# Reshaping a minibinder against a Sorangium lipoprotein domain

A methionine on one of the target's helices lies at the heart of this site, with a tyrosine beside it, a hydrophobic patch to one side and charged residues along the rim. The target is the Type VI lipoprotein IgE-like C-terminal domain-containing protein from Sorangium, and the binder is an 84-residue minibinder that meets it with helices 2 and 3. All structures and binding outcomes here are computed rather than measured.

Target sequence: MKRPALRAVLGVSLGVAVVGCGSAQRQIQLTIRPSTDMNESRSCYVLARAIDDKAFATESYDDVAAKAMAPDESVLSSIAVLPGVEQKVTLPVPEKGRIAVYALYRQPADDSWRLLLLATPPEKMELRLMRARMCWASEDRSRGAAGACGTGGEGRR

Starting binder: NQQQQQQQQDLQLLAEIIIIITLIAILLETGGDEAAIQALGALLIAKIRENRDDRRRNRLLQILQPIYLRQFKREFFQRHRRRR

Predicted complex (target, then binder):
């Protein structure tokens, strides 16, 4: 058998099929819904990076703020978010590492100014930026994300 | 003629936003009064919120990004200067 099927499949279909199959990078859409009192009613700089769990755990606020001011290759997106103005951001899912999202509050209330997404994040995700805390709105299938919104009874009782 | 009135209102809103942006940029360049910058910033946010056209709002937010980055840098360095 002279292997004519191998040559024919590779030569004819690969030029088109390979381009069509290899072009799609997985993306997610973040909807950012800031409150009107977000960040003391001032703009808040939001940074999205591709990093690993170790970098996320060890980097300080100042380390991250430096990336907002002088972005490196880890920065997927950086934007100023305005109080009460919704924005949508499309982010590529990195092949290595995970997406981290940081809200660079003037006076963060706790460690909720940063969030590490699942390695396989939801295709669409909503982040709420409150006065000094960030939380995410999710279905029960969104695991690994800390600081879920929607437990209003806890803070308002 | 309702379409022309709506277009004129849209152009009016855009013109107001551009003026506010220009004033903020001038104050930032000249090291102007922080209270004035914050007051104009609040007015700008209110005007952006009045704009319900998502595409126009997104374009305005893109135009504003360099200004807000400069504001972030200014506030960040002020905090670090005090720490030193």
């Amino acid at each position: 058998m002279k292997r004519p099927a191998l040559r024919a499949v590779l030569g004819v279909s690969l030029g088109v099929a390979v381009v069509g199959c290899g072009s799609a990078q997985r993306q997610i859409q973040l909807t950012i819904r800031p409150s009107t009192d977000m960040n003391e009613s001032r703009s808040c700089y939001v940074l999205a990076r591709a990093i690993d769990d170790k970098a996320f755990a060890t980097e300080s606020y100042d380390d991250v703020a430096a990336k907002a001011m002088a972005p490196d290759e880890s920065v997927l997106s950086s934007i100023a978010v305005l109080p009460g103005v919704e924005q949508k951001v499309t982010l590529p899912v990195p092949e290595k590492g995970r997406i981290a999202v940081y809200a660079l509050y003037r006076q963060p209330a706790d460690d909720s100014w940063r969030l590490l997404l699942l390695a396989t994040p939801p295709e669409k995700m909503e982040l709420r930026l409150m006065r000094a805390r960030m939380c995410w709105a999710s279905e029960d299938r969104s695991r690994g994300a800390a600081g879920a919104c929607g437990t209003g009874g806890e803070g308002r009782r | 003629n309702q379409q022309q009135q709506q277009q004129q209102q849209d152009l009016q809103l855009l013109a107001e936003i551009i003026i506010i942006i220009t004033l903020i940029a001038i104050l930032l360049e000249t090291g102007g009064d922080e209270a004035a910058i914050q007051a104009l910033g609040a007015l700008l946010i209110a005007k952006i919120r009045e704009n319900r056209d998502d595409r126009r709002r997104n374009r305005l937010l893109q135009i504003l990004q360099p200004i807000y980055l400069r504001q972030f840098k200014r506030e960040f360095f002020q905090r670090h200067r005090r720490r030193r």

Every substitution is in the binder, and each round starts from, and is compared with, the best design so far.

## Round 1: F72R + F77I

A quick pass on F72R + F77I: it seems to hurt predicted binding badly. Binder F72 sits among target Y45, A65, M69 and L104, while binder F77 leans on that same methionine. The variant cannot be placed reliably. Burying a charge at 72 is the likely problem, though neither substitution is tested alone, and both are dropped.

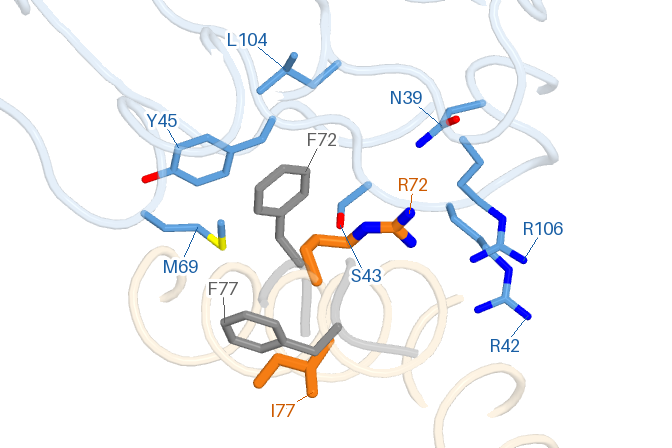
F72R + F77I laid onto the earlier pose near target Y45, M69 and L104, with old side chains gray, new ones orange and target residues blue. These views use one predicted model apiece and draw its polar contacts as dashes; some don't hold up in repeat predictions, and the text doesn't count them.

## Round 2: K73I + F76Y

K73I + F76Y is worth a look, because it improves predicted binding. Binder I73 rests against target M69, as the lysine did. Binder Y76 keeps the ring's contacts with target A65 and M69, and hydrogen bonds to target D62, which the phenylalanine merely touched. A hydroxyl plausibly suits that carboxylate, but the more hydrophobic isoleucine may contribute too. Both carry forward.

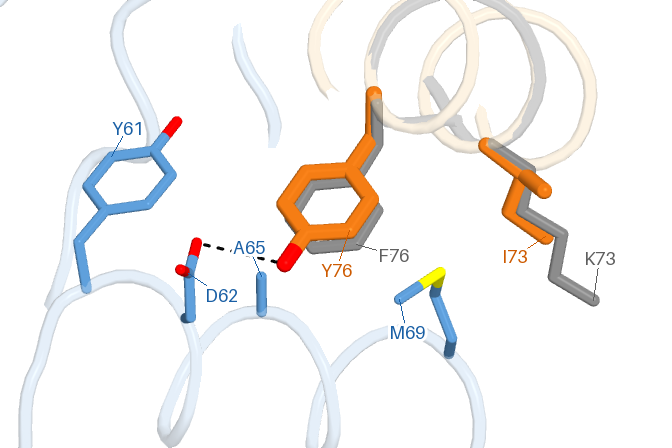
K73I + F76Y beside target Y61, D62, A65 and M69.

## Round 3: R49M + Y68F + L69I

With R49M + Y68F + L69I present, the binder's hold is expected to loosen sharply. Beforehand, binder R49 lies against target G84 and V85, binder Y68 against target S43, A80 and L82, and binder L69 against target Y45. No dependable pose emerges afterward, so I can't apportion the blame. The set is discarded.

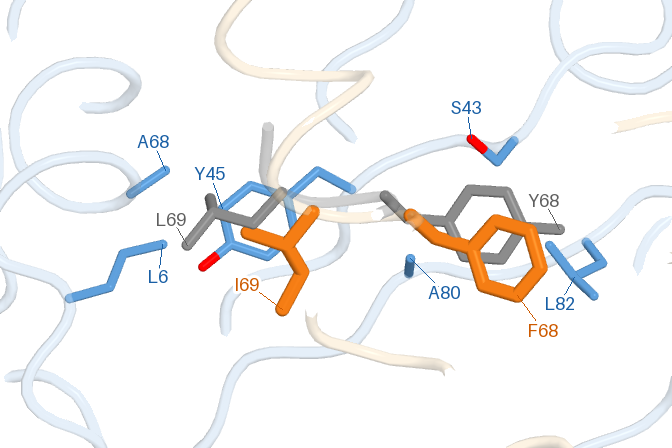
Y68F + L69I near target S43, Y45, A80 and L82.

## Round 4: I45A + L69D

If I had to sum up the prediction for I45A + L69D, it'd be much worse. Binder I45 covers target L82 and P83, and alanine would leave them more exposed. Aspartate puts a short, charged side chain where leucine met target Y45. Either could cost hydrophobic contact, but the variant's position is uncertain. Neither is kept.

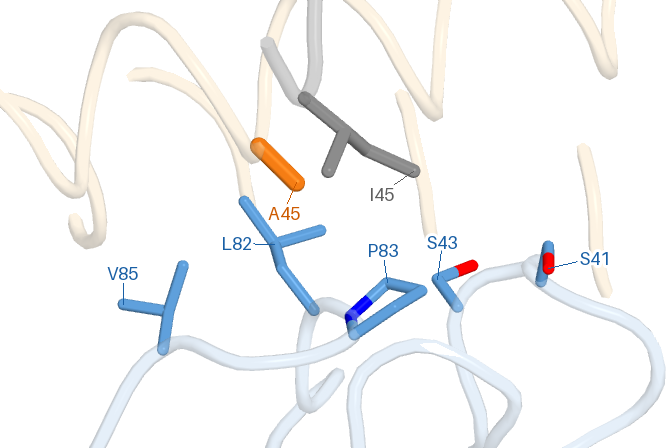
I45A near target L82, P83 and V85.

## Round 5: T22E

At a quick pass, T22E seems to hurt modelled binding severely. Binder T22, on helix 1, has no persistent contact with the target, yet the variant finds no convincing pose. The contacts don't explain this, and threonine stays.

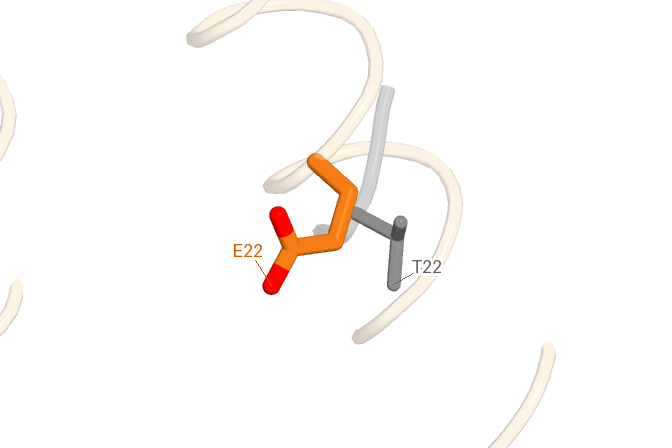
T22E laid onto the earlier pose, with no target residue close enough to draw.

## Round 6: Y76R

Y76R deserves a look, because it impairs predicted binding. Arginine replaces the hydrogen bond to target D62 with a salt bridge and still touches target A65 and M69, but binder F77 loses contact with that methionine. I suspect a rigid ring supports the local packing better than a flexible chain. Tyrosine stays.

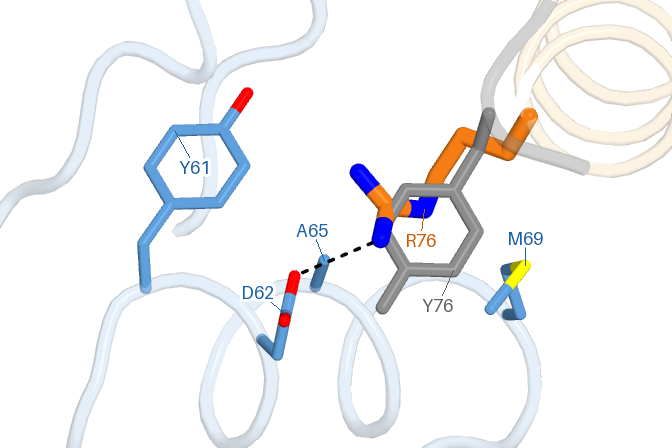
Y76R beside target Y61, D62, A65 and M69.

## Round 7: F72D + E75N + R79E

Once F72D + E75N + R79E is present, the modelled hold loosens drastically. The set removes the ring lying against target Y45, M69 and L104, and the carboxylate that forms salt bridges with target R42 and R106. Glutamate at binder 79 might suit target R106, but the losses probably outweigh that. No trustworthy pose results, and nothing carries forward.

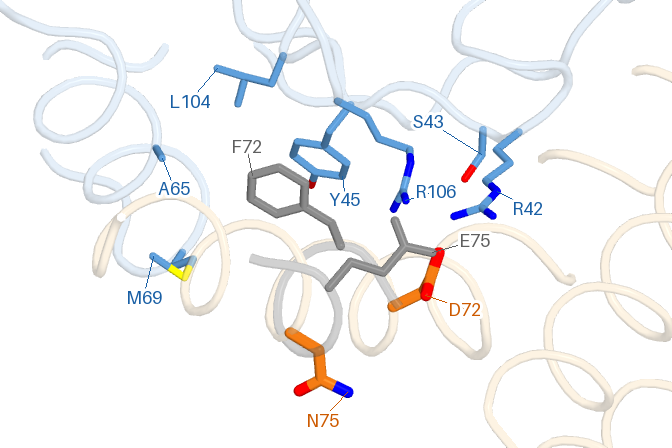
F72D + E75N laid onto the earlier pose near target R42, Y45, L104 and R106.

## Round 8: R79A

In a word, the prediction for R79A is neutral. Binder R79 lies against target R106, bringing like charges together, whereas alanine makes no lasting contact. Relief from repulsion may offset the lost packing. The best design so far keeps its arginine.

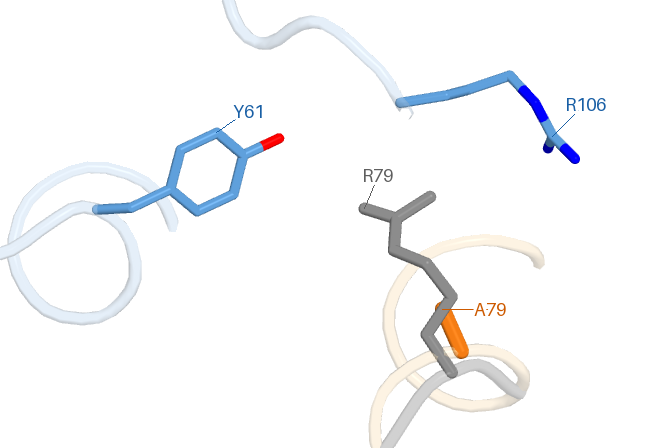
R79A near target Y61 and R106.

## Round 9: I48V + L69R + H80Q

A quick pass on I48V + L69R + H80Q: it seems to help predicted binding. Binder V48 keeps isoleucine's contacts with target L82 and V85. Binder R69 still lies along target Y45, but also reaches target M69 and hydrogen bonds to the backbone of target A68 and M69. Binder Q80 hydrogen bonds to target D62, which histidine only grazed, while binder F72 loses touch with target M69. Arginine's long stalk and polar tip offer an attractive explanation, though the credit can't be separated. All three carry forward.

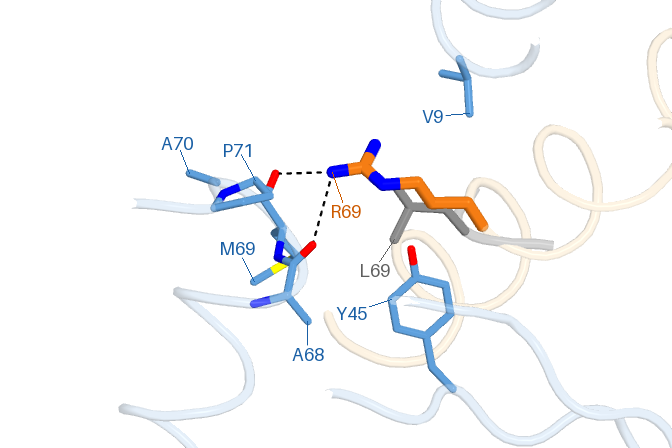
L69R near target Y45, A68 and M69, with the old binder laid onto the new pose.

## Round 10: Y68N + R69W + I73L

Y68N + R69W + I73L merits a look, because it greatly impairs computed binding. Asparagine removes the ring against target S43, A80 and L82, tryptophan is unlikely to reproduce arginine's backbone hydrogen bonds, and leucine changes the shape facing target M69. Without a reliable pose these remain candidate causes. The set is dropped.

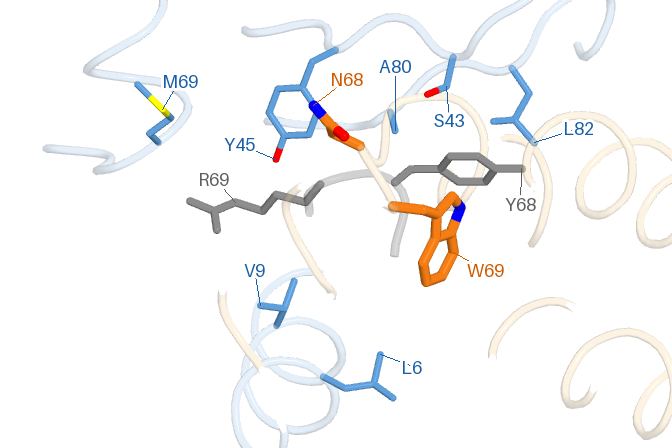
Y68N + R69W laid onto the earlier pose near target Y45, M69, A80 and L82.

## Round 11: R49Y

Provided R49Y is present, the binder's hold is predicted to loosen. Binder R49 touches target V85. Tyrosine keeps that contact, adds one with target G84 and hydrogen bonds to its backbone. These apparent gains don't account for the outcome, and arginine stays.

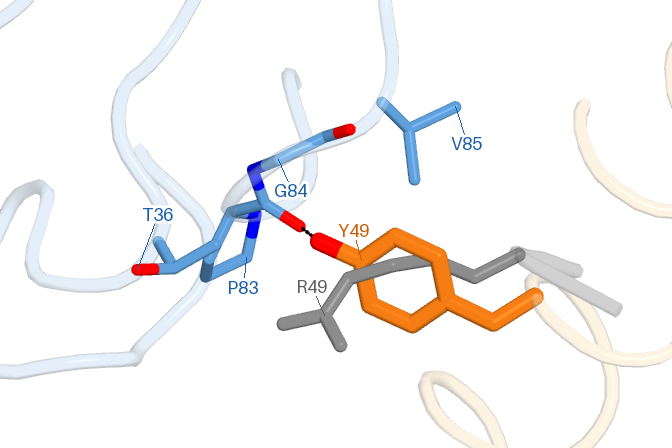
R49Y beside target P83, G84 and V85.

## Round 12: Y68F

If I had to sum up the prediction for Y68F in a word, it'd be better. The ring still meets target S43, A80 and L82, and neighboring binder R69 gains a hydrogen bond to target Y45. This largely nonpolar patch may be easier to cover without a hydroxyl to desolvate. Y68F carries forward. It also shifts suspicion in round 3 toward R49M or L69I, although the surrounding sequence has since changed.

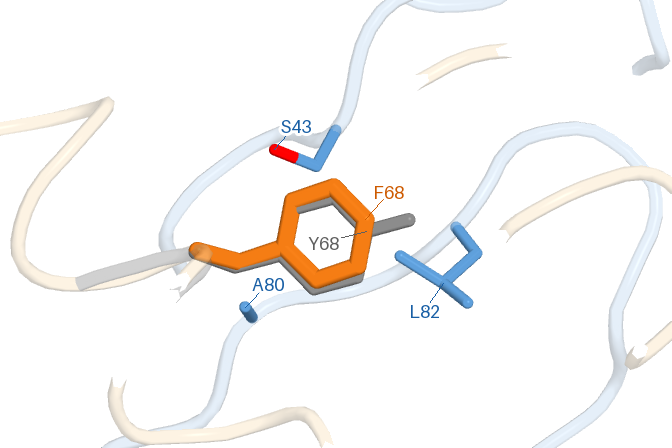
Y68F beside target S43, A80 and L82.

## Round 13: T22E + L23Q + N51I

On a quick pass, T22E + L23Q + N51I seems to hurt predicted binding. Binder positions 22 and 23 are on helix 1 and 51 is in a loop, and none steadily touches the target before or after. Yet binder V48 and R57 both lose contact with target V85, suggesting an indirect shift in how the helices sit. None is kept.

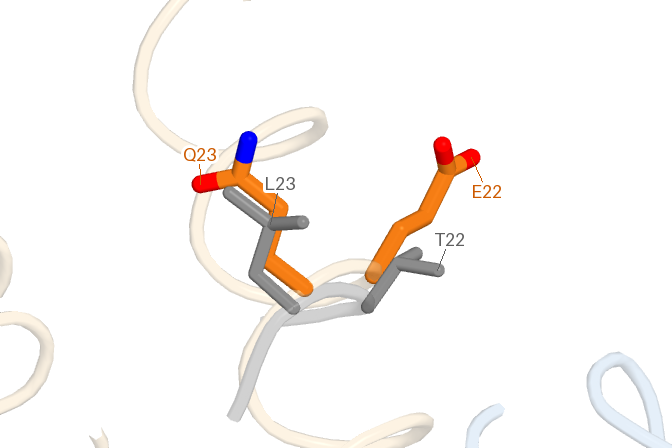
T22E + L23Q with the old binder laid onto the new pose and no target residue close enough to draw.

## Round 14: E34K + R69I + F72Y

E34K + R69I + F72Y is worth a look, because it severely impairs modelled binding. Binder position 34, previously without a steady partner, now puts a positive charge near target R106. Binder I69 still touches target Y45 but gives up all of arginine's hydrogen bonds, while binder Y72 keeps the ring against target Y45 and L104. Repulsion, lost bonds and a buried hydroxyl could each contribute. The set is discarded.

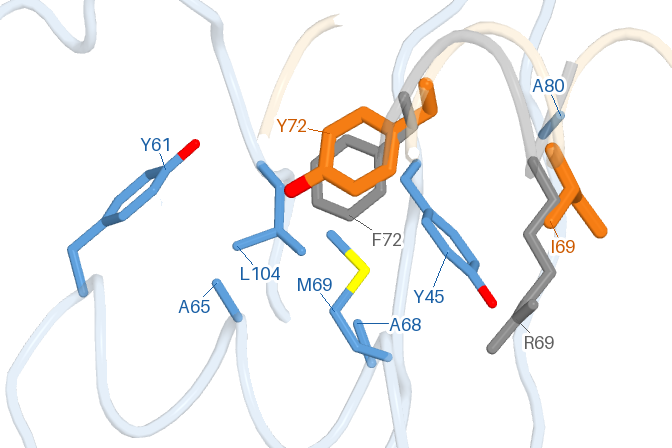
R69I + F72Y near target Y45, A68, M69 and L104.

## Round 15: T22E + R49Q

With T22E + R49Q present, the hold is expected to loosen. Binder Q49 keeps the contact with target V85 and adds a hydrogen bond to the backbone of target G84. Binder E22 remains off the interface, and binder Q38 loses its hydrogen bond to target R42. Since T22E alone fares poorly in round 5, glutamine may not be at fault. Neither is kept.

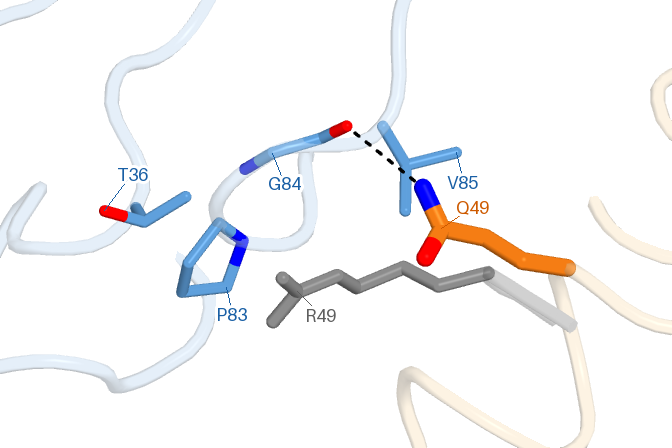
R49Q beside target P83, G84 and V85.

## The final design: I48V + Y68F + L69R + K73I + F76Y + H80Q

The overall best is the round 12 design, which is predicted to bind far better than the start, with a confidently modelled interface.

Final binder: NQQQQQQQQDLQLLAEIIIIITLIAILLETGGDEAAIQALGALLIAKVRENRDDRRRNRLLQILQPIFRRQFIREYFQRQRRRR

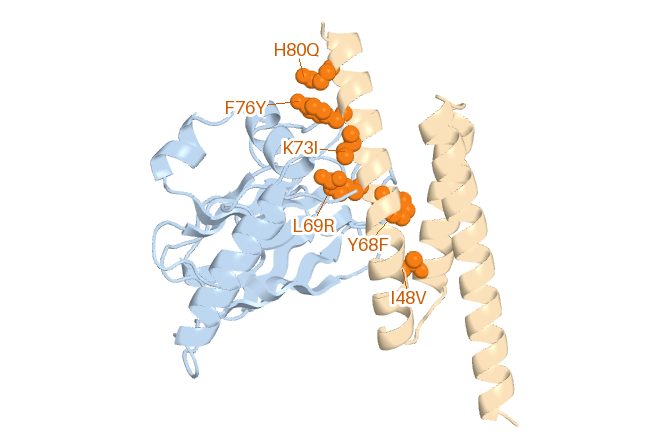
The final complex, with the target pale blue, the binder pale orange and side chains that differ from the start as orange spheres.

## What this target wants

The predictions favor a hydrophobic face on binder helix 3: phenylalanine at 68 against target A80 and L82, phenylalanine at 72 against target Y45 and L104, and I73 and F77 around target M69. Binder I45, V48 and L61 extend that face over the patch around target L82 and V85, with binder R49 and R57 alongside.

At the edges, the favored side chains both pack and hydrogen bond: arginine at binder 69 for target Y45 and the nearby backbone, tyrosine at binder 76 for target D62 and its helix, and binder Q38 and Q65 for target R42 and A80, respectively. Binder E75 pairs with target R42 and R106, and binder R83 with target D62. Binder position 79 tolerates alanine.

The predictions argue against arginine at binder 76, tyrosine at 49 and glutamate at 22. Less directly, because those substitutions come in sets, they discourage charge at 72, a small polar residue at 68, trimming 45, and aspartate, isoleucine or tryptophan at 69. A new hydrogen bond or salt bridge does not by itself ensure better predicted binding.